Side-chain preferences of a nanobody designed against a Paenibacillus L,D-transpeptidase domain

The target is an L,D-TPase catalytic domain-containing protein from Paenibacillus.

Target sequence: MGYHIRVNLNANRTKLGSLKMYNDSGALVFGPVQALGRSEYGYSWSQTDGHTPTGVYSAAISKEPMPQTVKNKRSYGPSKYIIMDPVSGNALIAEQNGRSGLWIHGGDPADTGAPSYPLRPTHGCVRLSNEDQHSLIYVLSTLGGGTGKVTIAEV

Starting nanobody, numbered sequentially along the chain: QVQLQESGGGLEQPGGSLRLSCATSGVFGSVLLKGWYRQAPGKQRELVATFVKGRGIKYADFVEGRFTISRDNAKNTVYLQMNGLRPEDTAVYYCHALMTLEGSTVYQNYWGQGTQVTVSS

Computed backbone of the complex, before any changes:
Amino acid sequence: MGYHIRVNLNANRTKLGSLKMYNDSGALVFGPVQALGRSEYGYSWSQTDGHTPTGVYSAAISKEPMPQTVKNKRSYGPSKYIIMDPVSGNALIAEQNGRSGLWIHGGDPADTGAPSYPLRPTHGCVRLSNEDQHSLIYVLSTLGGGTGKVTIAEV
Amino acid sequence: QVQLQESGGGLEQPGGSLRLSCATSGVFGSVLLKGWYRQAPGKQRELVATFVKGRGIKYADFVEGRFTISRDNAKNTVYLQMNGLRPEDTAVYYCHALMTLEGSTVYQNYWGQGTQVTVSS
């Protein structure tokens, strides 16, 4: 694994959590930055479109950003996203229940005219601000590969 | 300890030009990104142009060849030459760096206070 992203989500998913990234020597290289793992529907992590499941995921950087339509720019932002594939814990249980397509990505803030915040809920992906996602992707590029590990916990 | 200071903003007419400057002071380590964002009234802050360590320069699509980023490493200064200005270029322009402080492995974002660019309609 070339990097390790740790996402610490508030147990109350309406509140912000944090994201940090470490290199393979265990040194912090990015963060903390604010992160949100909140379902816009308020559904449990075990249900489709629910809150982001805790657990361990393998991760890879997308080959391209989402196509920059008006909708995708608002929903995902202009940066590449991180694809999370469940490995263990609630993440794996949620996949066995049919959940898929969980990413770390950007997106426009909730308030029109705000620069970066507040972060909007998703259908279960981890959301960062567009600026923090952009920075994360470039710091990842310094770590020698496109693959790594994401650990998501509630704190 | 690190400060980014923009200058060169102002009022211009459509088709006009402005040159923005951003001086970086203080002691820093590795610089991964350094460039410009902007925020128009009622809109989100967006990338304009940035140097990317080891990869050259990235421009936003809306720049359409009208803006050119450059730098003077001896002065720790980055510039944005803005030509062919349009009313929709009206915004606060922010200098941005993604970098580490001296002796640190941690990349963080640093922002200037912004400089206003206004293009009359």

All structures and binding effects described here are computed estimates that only experiments could confirm.

The first trial introduces R55Y/T105Y into the starting nanobody, and in simulations this variant binds far less favorably. Originally, R55 in CDR2 only grazes the target's Y138 and S141, while T105 in CDR3 hydrogen-bonds to the backbone of the target's L28. The variant cannot be placed reliably on the target, so its contacts are unknown, although a bulky ring is unlikely to reproduce the short reach of the threonine hydroxyl. The starting design remains the baseline, the best design so far and the parent of the next trial.

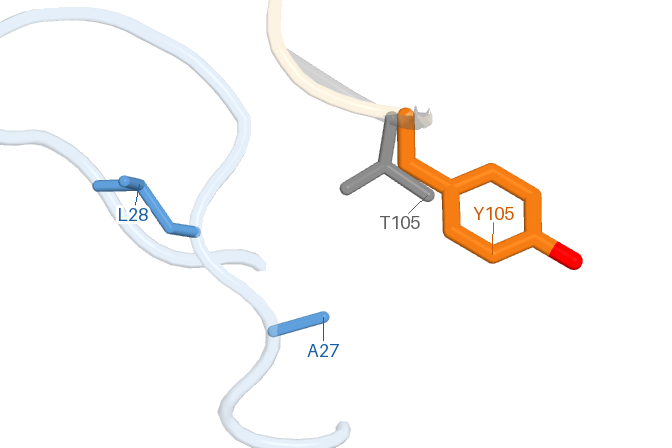
T105Y near target residues A27 and L28, with the old side chain in gray, the new one in orange and the target's residues in blue. Dashes in these pictures mark polar contacts in a single prediction; only those that persist from model to model count as bonds in the text.

For K58E/V106L, the interface is predicted to bind better. In CDR2, K58 scarcely reaches the target's Y138, whereas E58 hydrogen-bonds to H134 and Y138 on the target helix. A carboxylate is a natural acceptor for the histidine NH and tyrosine hydroxyl. In CDR3, the longer L106 retains the valine's contacts with L28 and F30 in a hydrophobic target loop and adds V29. Either change could contribute, and both enter the baseline.

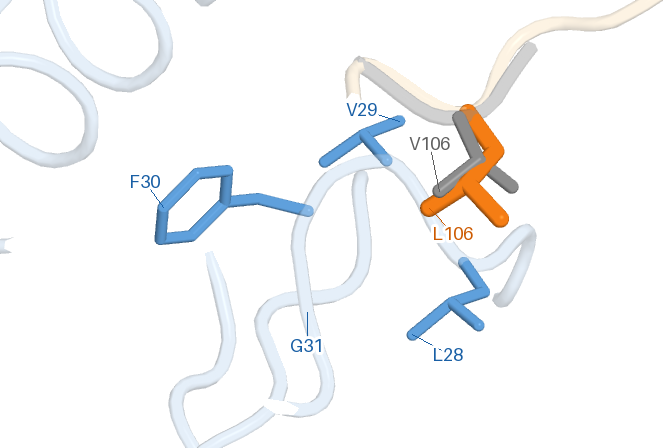
V106L beside target residues L28, V29, F30 and G31.

The complex bearing V52I/L106V is likely about as tight as the baseline's. I52 in CDR2 rests against the target's Y138 just as valine does, and the return to V106 gives up the contact with the target's V29. Unless these mutations offset each other, both positions tolerate a modest change in aliphatic size, which points to K58E as the main source of the preceding gain. The baseline keeps V52 and L106.

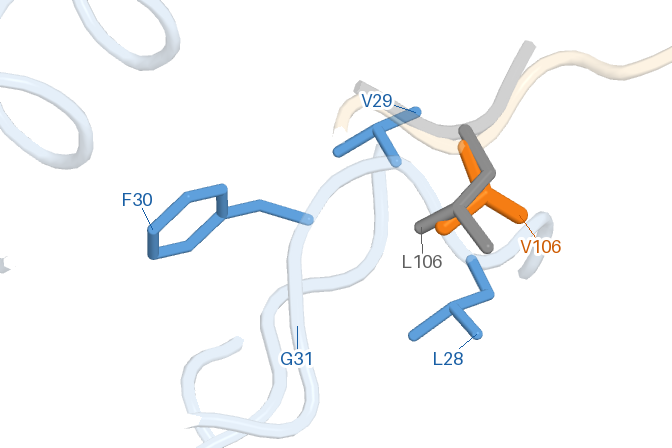
L106V beside target residues L28, V29, F30 and G31.

With L32P/L98Y, modelled binding is much less favorable than the baseline's. L32 in CDR1 normally covers Y138, V139 and T142 on the target helix, and L98 in CDR3 lies against the target's F30, S135 and V139, where loop and helix meet. No dependable arrangement emerges for the variant. Proline may distort CDR1, and tyrosine may be too large for the junction, but the effects cannot be separated. Both leucines stay.

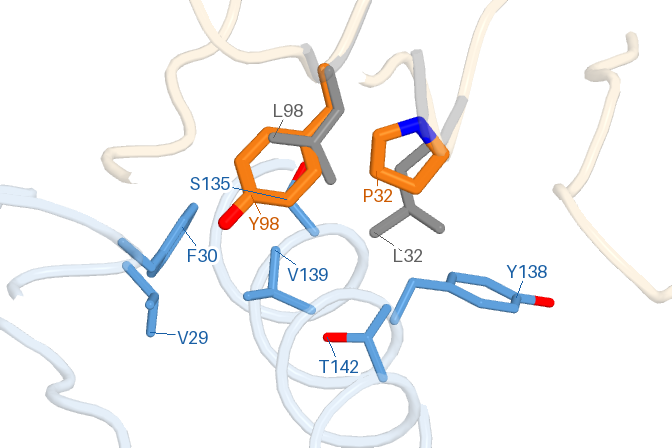
L98Y and L32P laid onto the earlier design's pose, with target residues V29, F30, S135, Y138, V139 and T142.

For K53L/T105V, the computed interface binds better. Position 53 in CDR2 makes no lasting contact as either lysine or leucine. V105 trades the threonine's hydrogen bond to the target's L28 backbone for a nonpolar contact with V29, and the nanobody's framework residue Q39 gains contact with the target's P115. Valine has nearly the shape of threonine and plausibly suits this hydrophobic loop, although an indirect effect of L53 is also possible. Both mutations are carried forward.

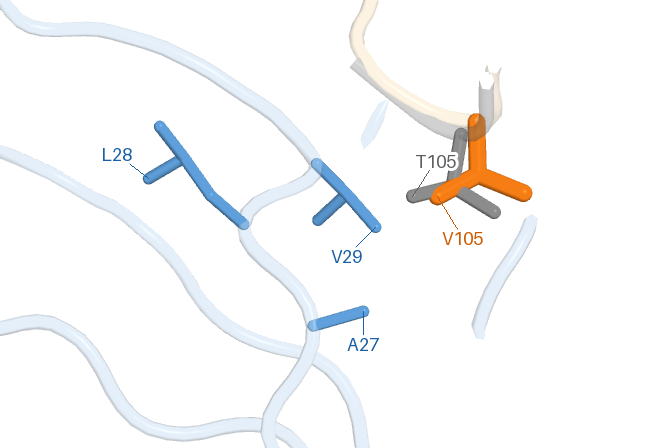
T105V beside target residues A27, L28 and V29.

The complex carrying L98E/Y107Q is likely far looser than the baseline's. Besides L98 at the junction of loop and helix, this trial replaces Y107 in CDR3, which pairs backbone to backbone with the target's V29 and leans against V139. The variant's position on the target is uncertain. A charge beside the target's F30 and V139 would be costly to bury, and glutamine offers less nonpolar surface than tyrosine, so either mutation could be responsible. Neither is retained.

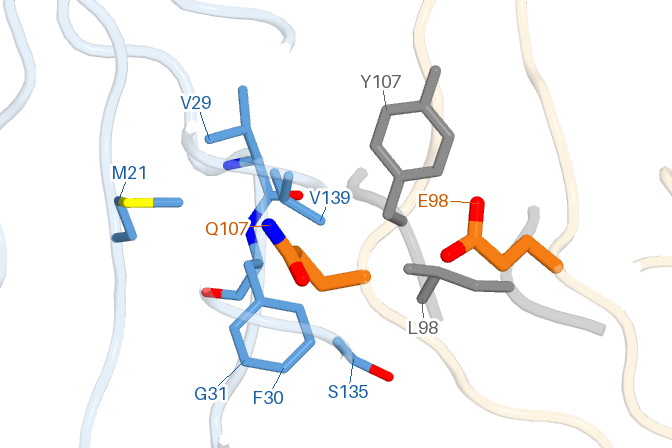
Y107Q and L98E laid onto the earlier design's pose, with target residues M21, V29, F30, G31, S135 and V139.

In simulations, L32E/L106A binds far less favorably than the baseline. E32 still meets the target's Y138 but loses V139 and T142, while A106 keeps L28 and V29 but loses F30. The nanobody's Y107 and Q108 gain hydrogen bonds to the backbone of the target's G31. In the framework, however, Q44 loses its hydrogen bond to the target's D108, and R45 its salt bridge to E131. The new polar contacts apparently cannot make up for these losses and the reduced hydrophobic cover, and the baseline stands.

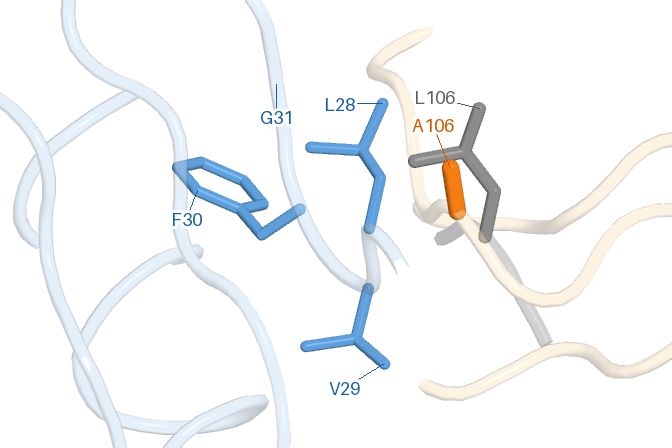
L106A beside target residues L28, V29, F30 and G31.

The E58R/N109H interface is predicted to bind much worse. R58 only brushes the target's H134 and Y138, consistent with the loss of an acceptor suited to them. In CDR3, N109 hydrogen-bonds to the target's D132 and S135, using an amide that can both donate and accept, whereas H109 keeps only the bond to D132. The nanobody's Q39 also loses its bond to the backbone of the target's G113. With polar contacts eroded at both mutated sites, neither alone can be blamed, and the variant is set aside.

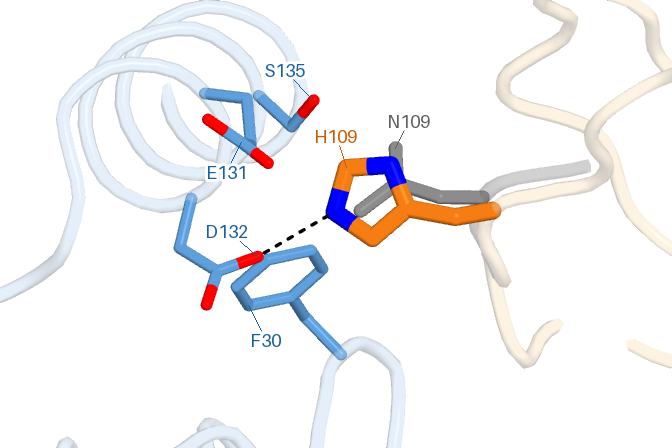
N109H among target residues F30, E131, D132 and S135.

The complex formed with E58Y/V105Y is likely much looser than the baseline's. Y58 has no persistent contact with the target, forfeiting the bonds to H134 and Y138. Y105 merely skims the target's A27, L28 and V29, where valine sits against V29, and the nanobody's Q44 loses its bond to the target's D108. Larger side chains evidently need not make more contact. The baseline keeps E58 and V105.

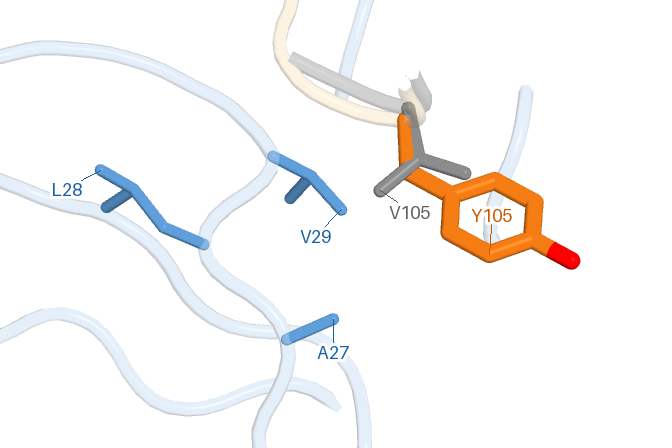
V105Y beside target residues A27, L28 and V29.

Modelled with the target, L106Y/N109D binds far less favorably than the baseline. The variant has no trustworthy placement, leaving only the original contacts as a guide. Tyrosine may not fit where leucine lies along the target's L28, V29 and F30. Aspartate keeps the size of asparagine but loses its donor group and brings a negative charge toward the target's D132. Both mutations are discarded.

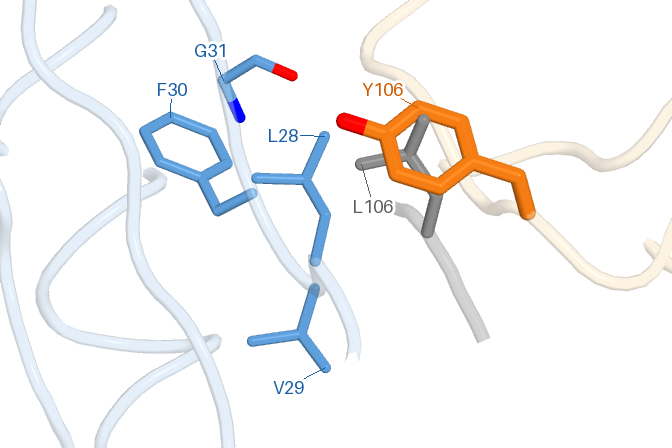
L106Y laid onto the earlier design's pose, with target residues L28, V29, F30 and G31.

For Y107A/N109Y, the interface is expected to bind much worse, and the geometry of the complex is again unresolved. Alanine could in principle preserve the backbone pairing with the target's V29, but it removes the ring that reaches V139. Tyrosine at 109 puts a large ring where a compact amide links the target's D132 and S135. The baseline is unchanged.

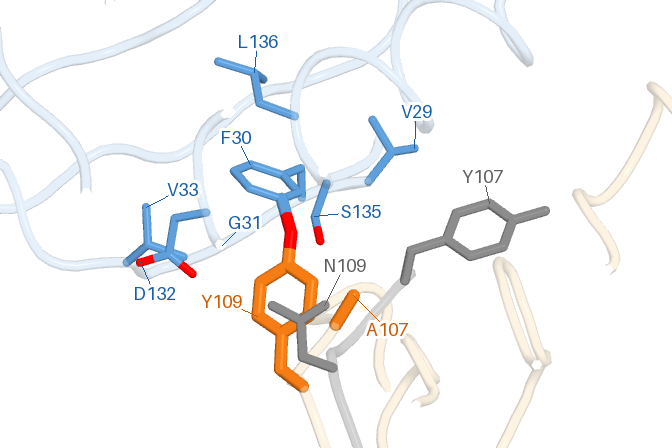
N109Y and Y107A with target residues V29, F30, G31, V33, D132, S135 and L136.

The complex bearing L33F/N109D is likely far looser than the baseline's. L33 in CDR1 normally contacts the target's Y138, and whether phenylalanine can do so is unclear because the variant finds no well-defined binding mode. N109D has now given this result alongside different mutations, which makes repulsion from the target's D132 a plausible common cause without clearing L33F. Neither mutation is adopted.

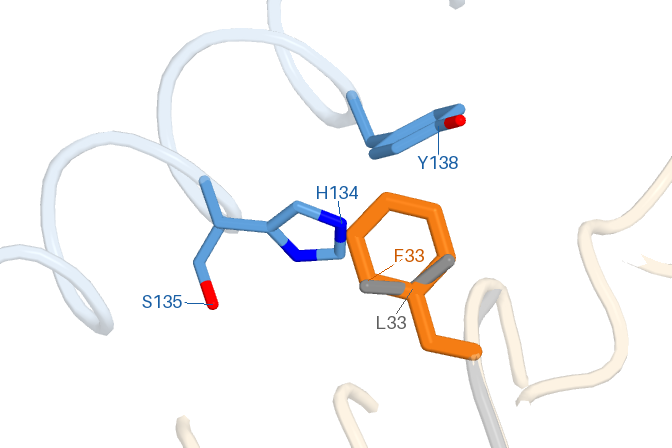
L33F laid onto the earlier design's pose, with target residues H134, S135 and Y138.

In simulations, T50I/Y107R binds much less favorably than the baseline. T50 in CDR2 has only a marginal contact with the target's H134, which I50 loses. R107 preserves both the backbone pairing with the target's V29 and the contact with V139. Elsewhere, the nanobody's L53 backbone and R55 gain hydrogen bonds to the target's Y138 and S141, respectively, but L32 leaves V139 and T142, and Q44 loses its bond to D108. This suggests that the nanobody shifts at the expense of its hydrophobic fit on the helix. The baseline retains T50 and Y107.

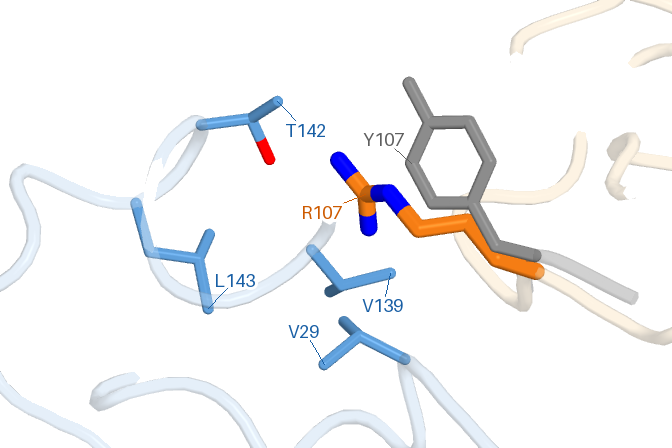
Y107R with target residues V29, V139, T142 and L143.

The G54D/R55E interface is predicted to bind better. Position 54 in CDR2 stays clear of the target before and after, and E55 gives up the contact that R55 makes with the target's Y138 in the baseline. The contacts therefore do not explain the gain, which might arise from the loop's more negative charge or altered conformation. Both mutations join the baseline.

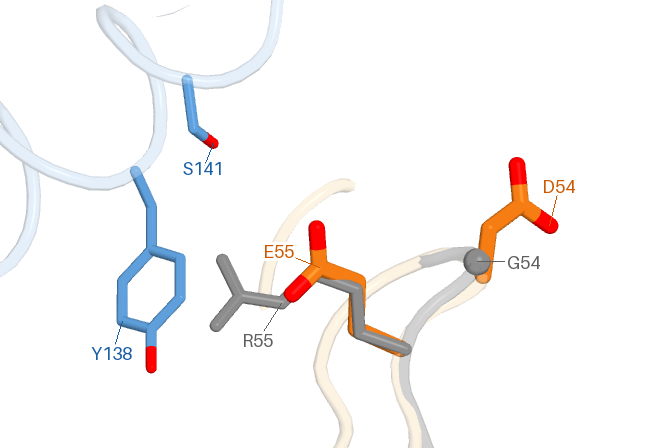
R55E and G54D with target residues Y138 and S141.

With E58H/V105M, the complex is likely looser than the baseline's. E58 both rests against the target's H134 and hydrogen-bonds to H134 and Y138, while H58 sustains none of these contacts. M105 touches the target's A27 instead of V29. Loss of the carboxylate is a plausible cause, though the longer methionine may also suit the loop less well than valine. The baseline is kept.

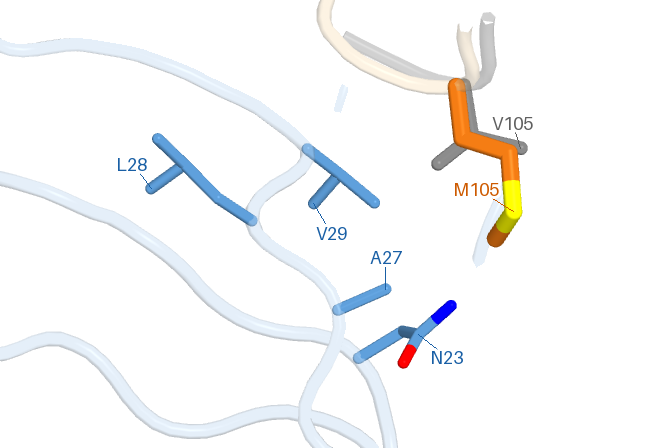
V105M with target residues N23, A27, L28 and V29.

The L32W/H96Y variant binds far less favorably than the baseline in simulations. W32 retains the target's T142 but loses Y138 and V139, suggesting that the broad indole cannot settle on the helix as leucine does. At the base of CDR3, position 96 exchanges a faint contact with the target's S135 for an equally faint one with H134, although it could also affect how the loop sits. Neither mutation is carried forward.

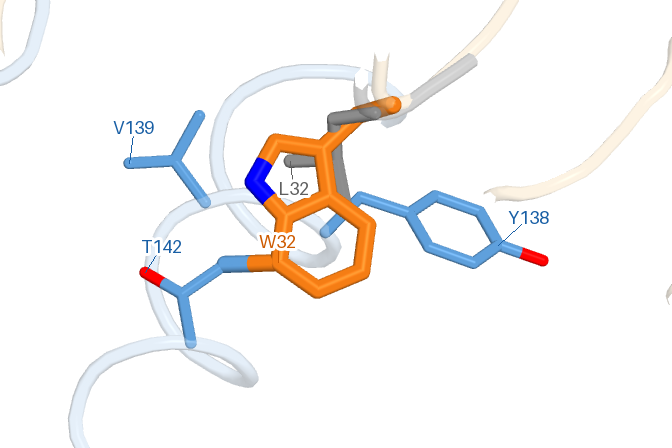
L32W beside target residues Y138, V139 and T142.

For L32M/E58M, the computed interface binds much worse. M32 preserves the leucine's contacts with the target's Y138, V139 and T142. M58 lies against the target's Y138 but loses H134 and the glutamate's hydrogen bonds, while the nanobody's Q44 gains a bond to the target's N130. The contacts point mainly to position 58, in keeping with the other replacements of E58, although a cost from the more flexible M32 cannot be excluded. The baseline stays as it is.

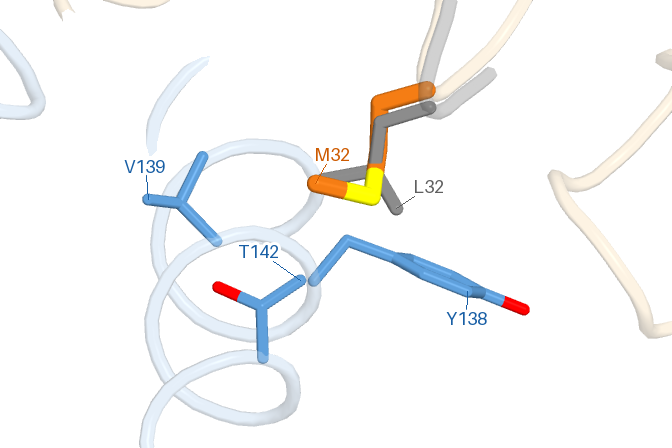
L32M beside target residues Y138, V139 and T142.

The best design overall thus carries K53L/G54D/R55E/K58E/T105V/V106L. It is predicted to bind far better than the starting nanobody, and its interface is modelled with confidence.

Final sequence: QVQLQESGGGLEQPGGSLRLSCATSGVFGSVLLKGWYRQAPGKQRELVATFVLDEGIEYADFVEGRFTISRDNAKNTVYLQMNGLRPEDTAVYYCHALMTLEGSVLYQNYWGQGTQVTVSS

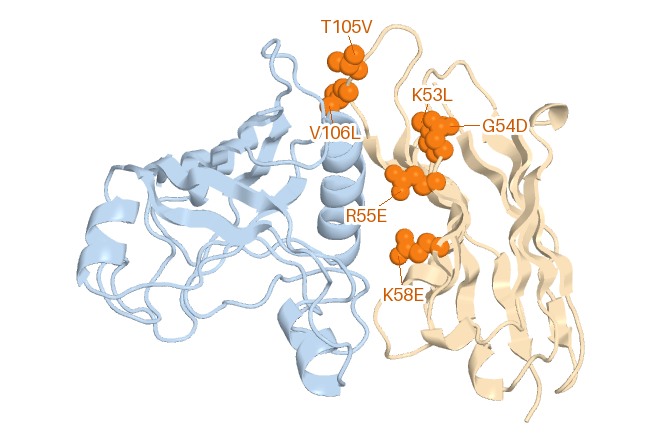
The whole final complex, with the target in pale blue, the nanobody in pale orange and the side chains that differ from the start as orange spheres.

Taken together, the predictions favor a binder that covers the target's helix and neighboring hydrophobic loop with moderately sized nonpolar side chains. On the nanobody, leucine at 32 spans the target's Y138, V139 and T142, L33 and valine or isoleucine at 52 adjoin Y138, and leucine at 98 bridges F30 and the helix. Along the target's L28 to F30, the preferred CDR3 has a compact valine at 105, leucine or valine at 106, and tyrosine at 107 with its backbone paired to V29.

The polar preferences appear specific: glutamate at 58 for the target's H134 and Y138, and asparagine at 109 for D132 and S135. The nanobody's framework completes the interface, with Y37, R45 and W111 around the target's E131, Q44 at D108 and P109, and L47 at H134. Leucine at 53 and acidic residues at 54 and 55 accompany predicted gains without direct contact. Because the mutations come in pairs, individual assignments remain inferences, but the predictions argue against replacing E58, N109 or Y107, against charge or large rings at 32 and 98, against proline at 32, and against tyrosine at 105 or 106.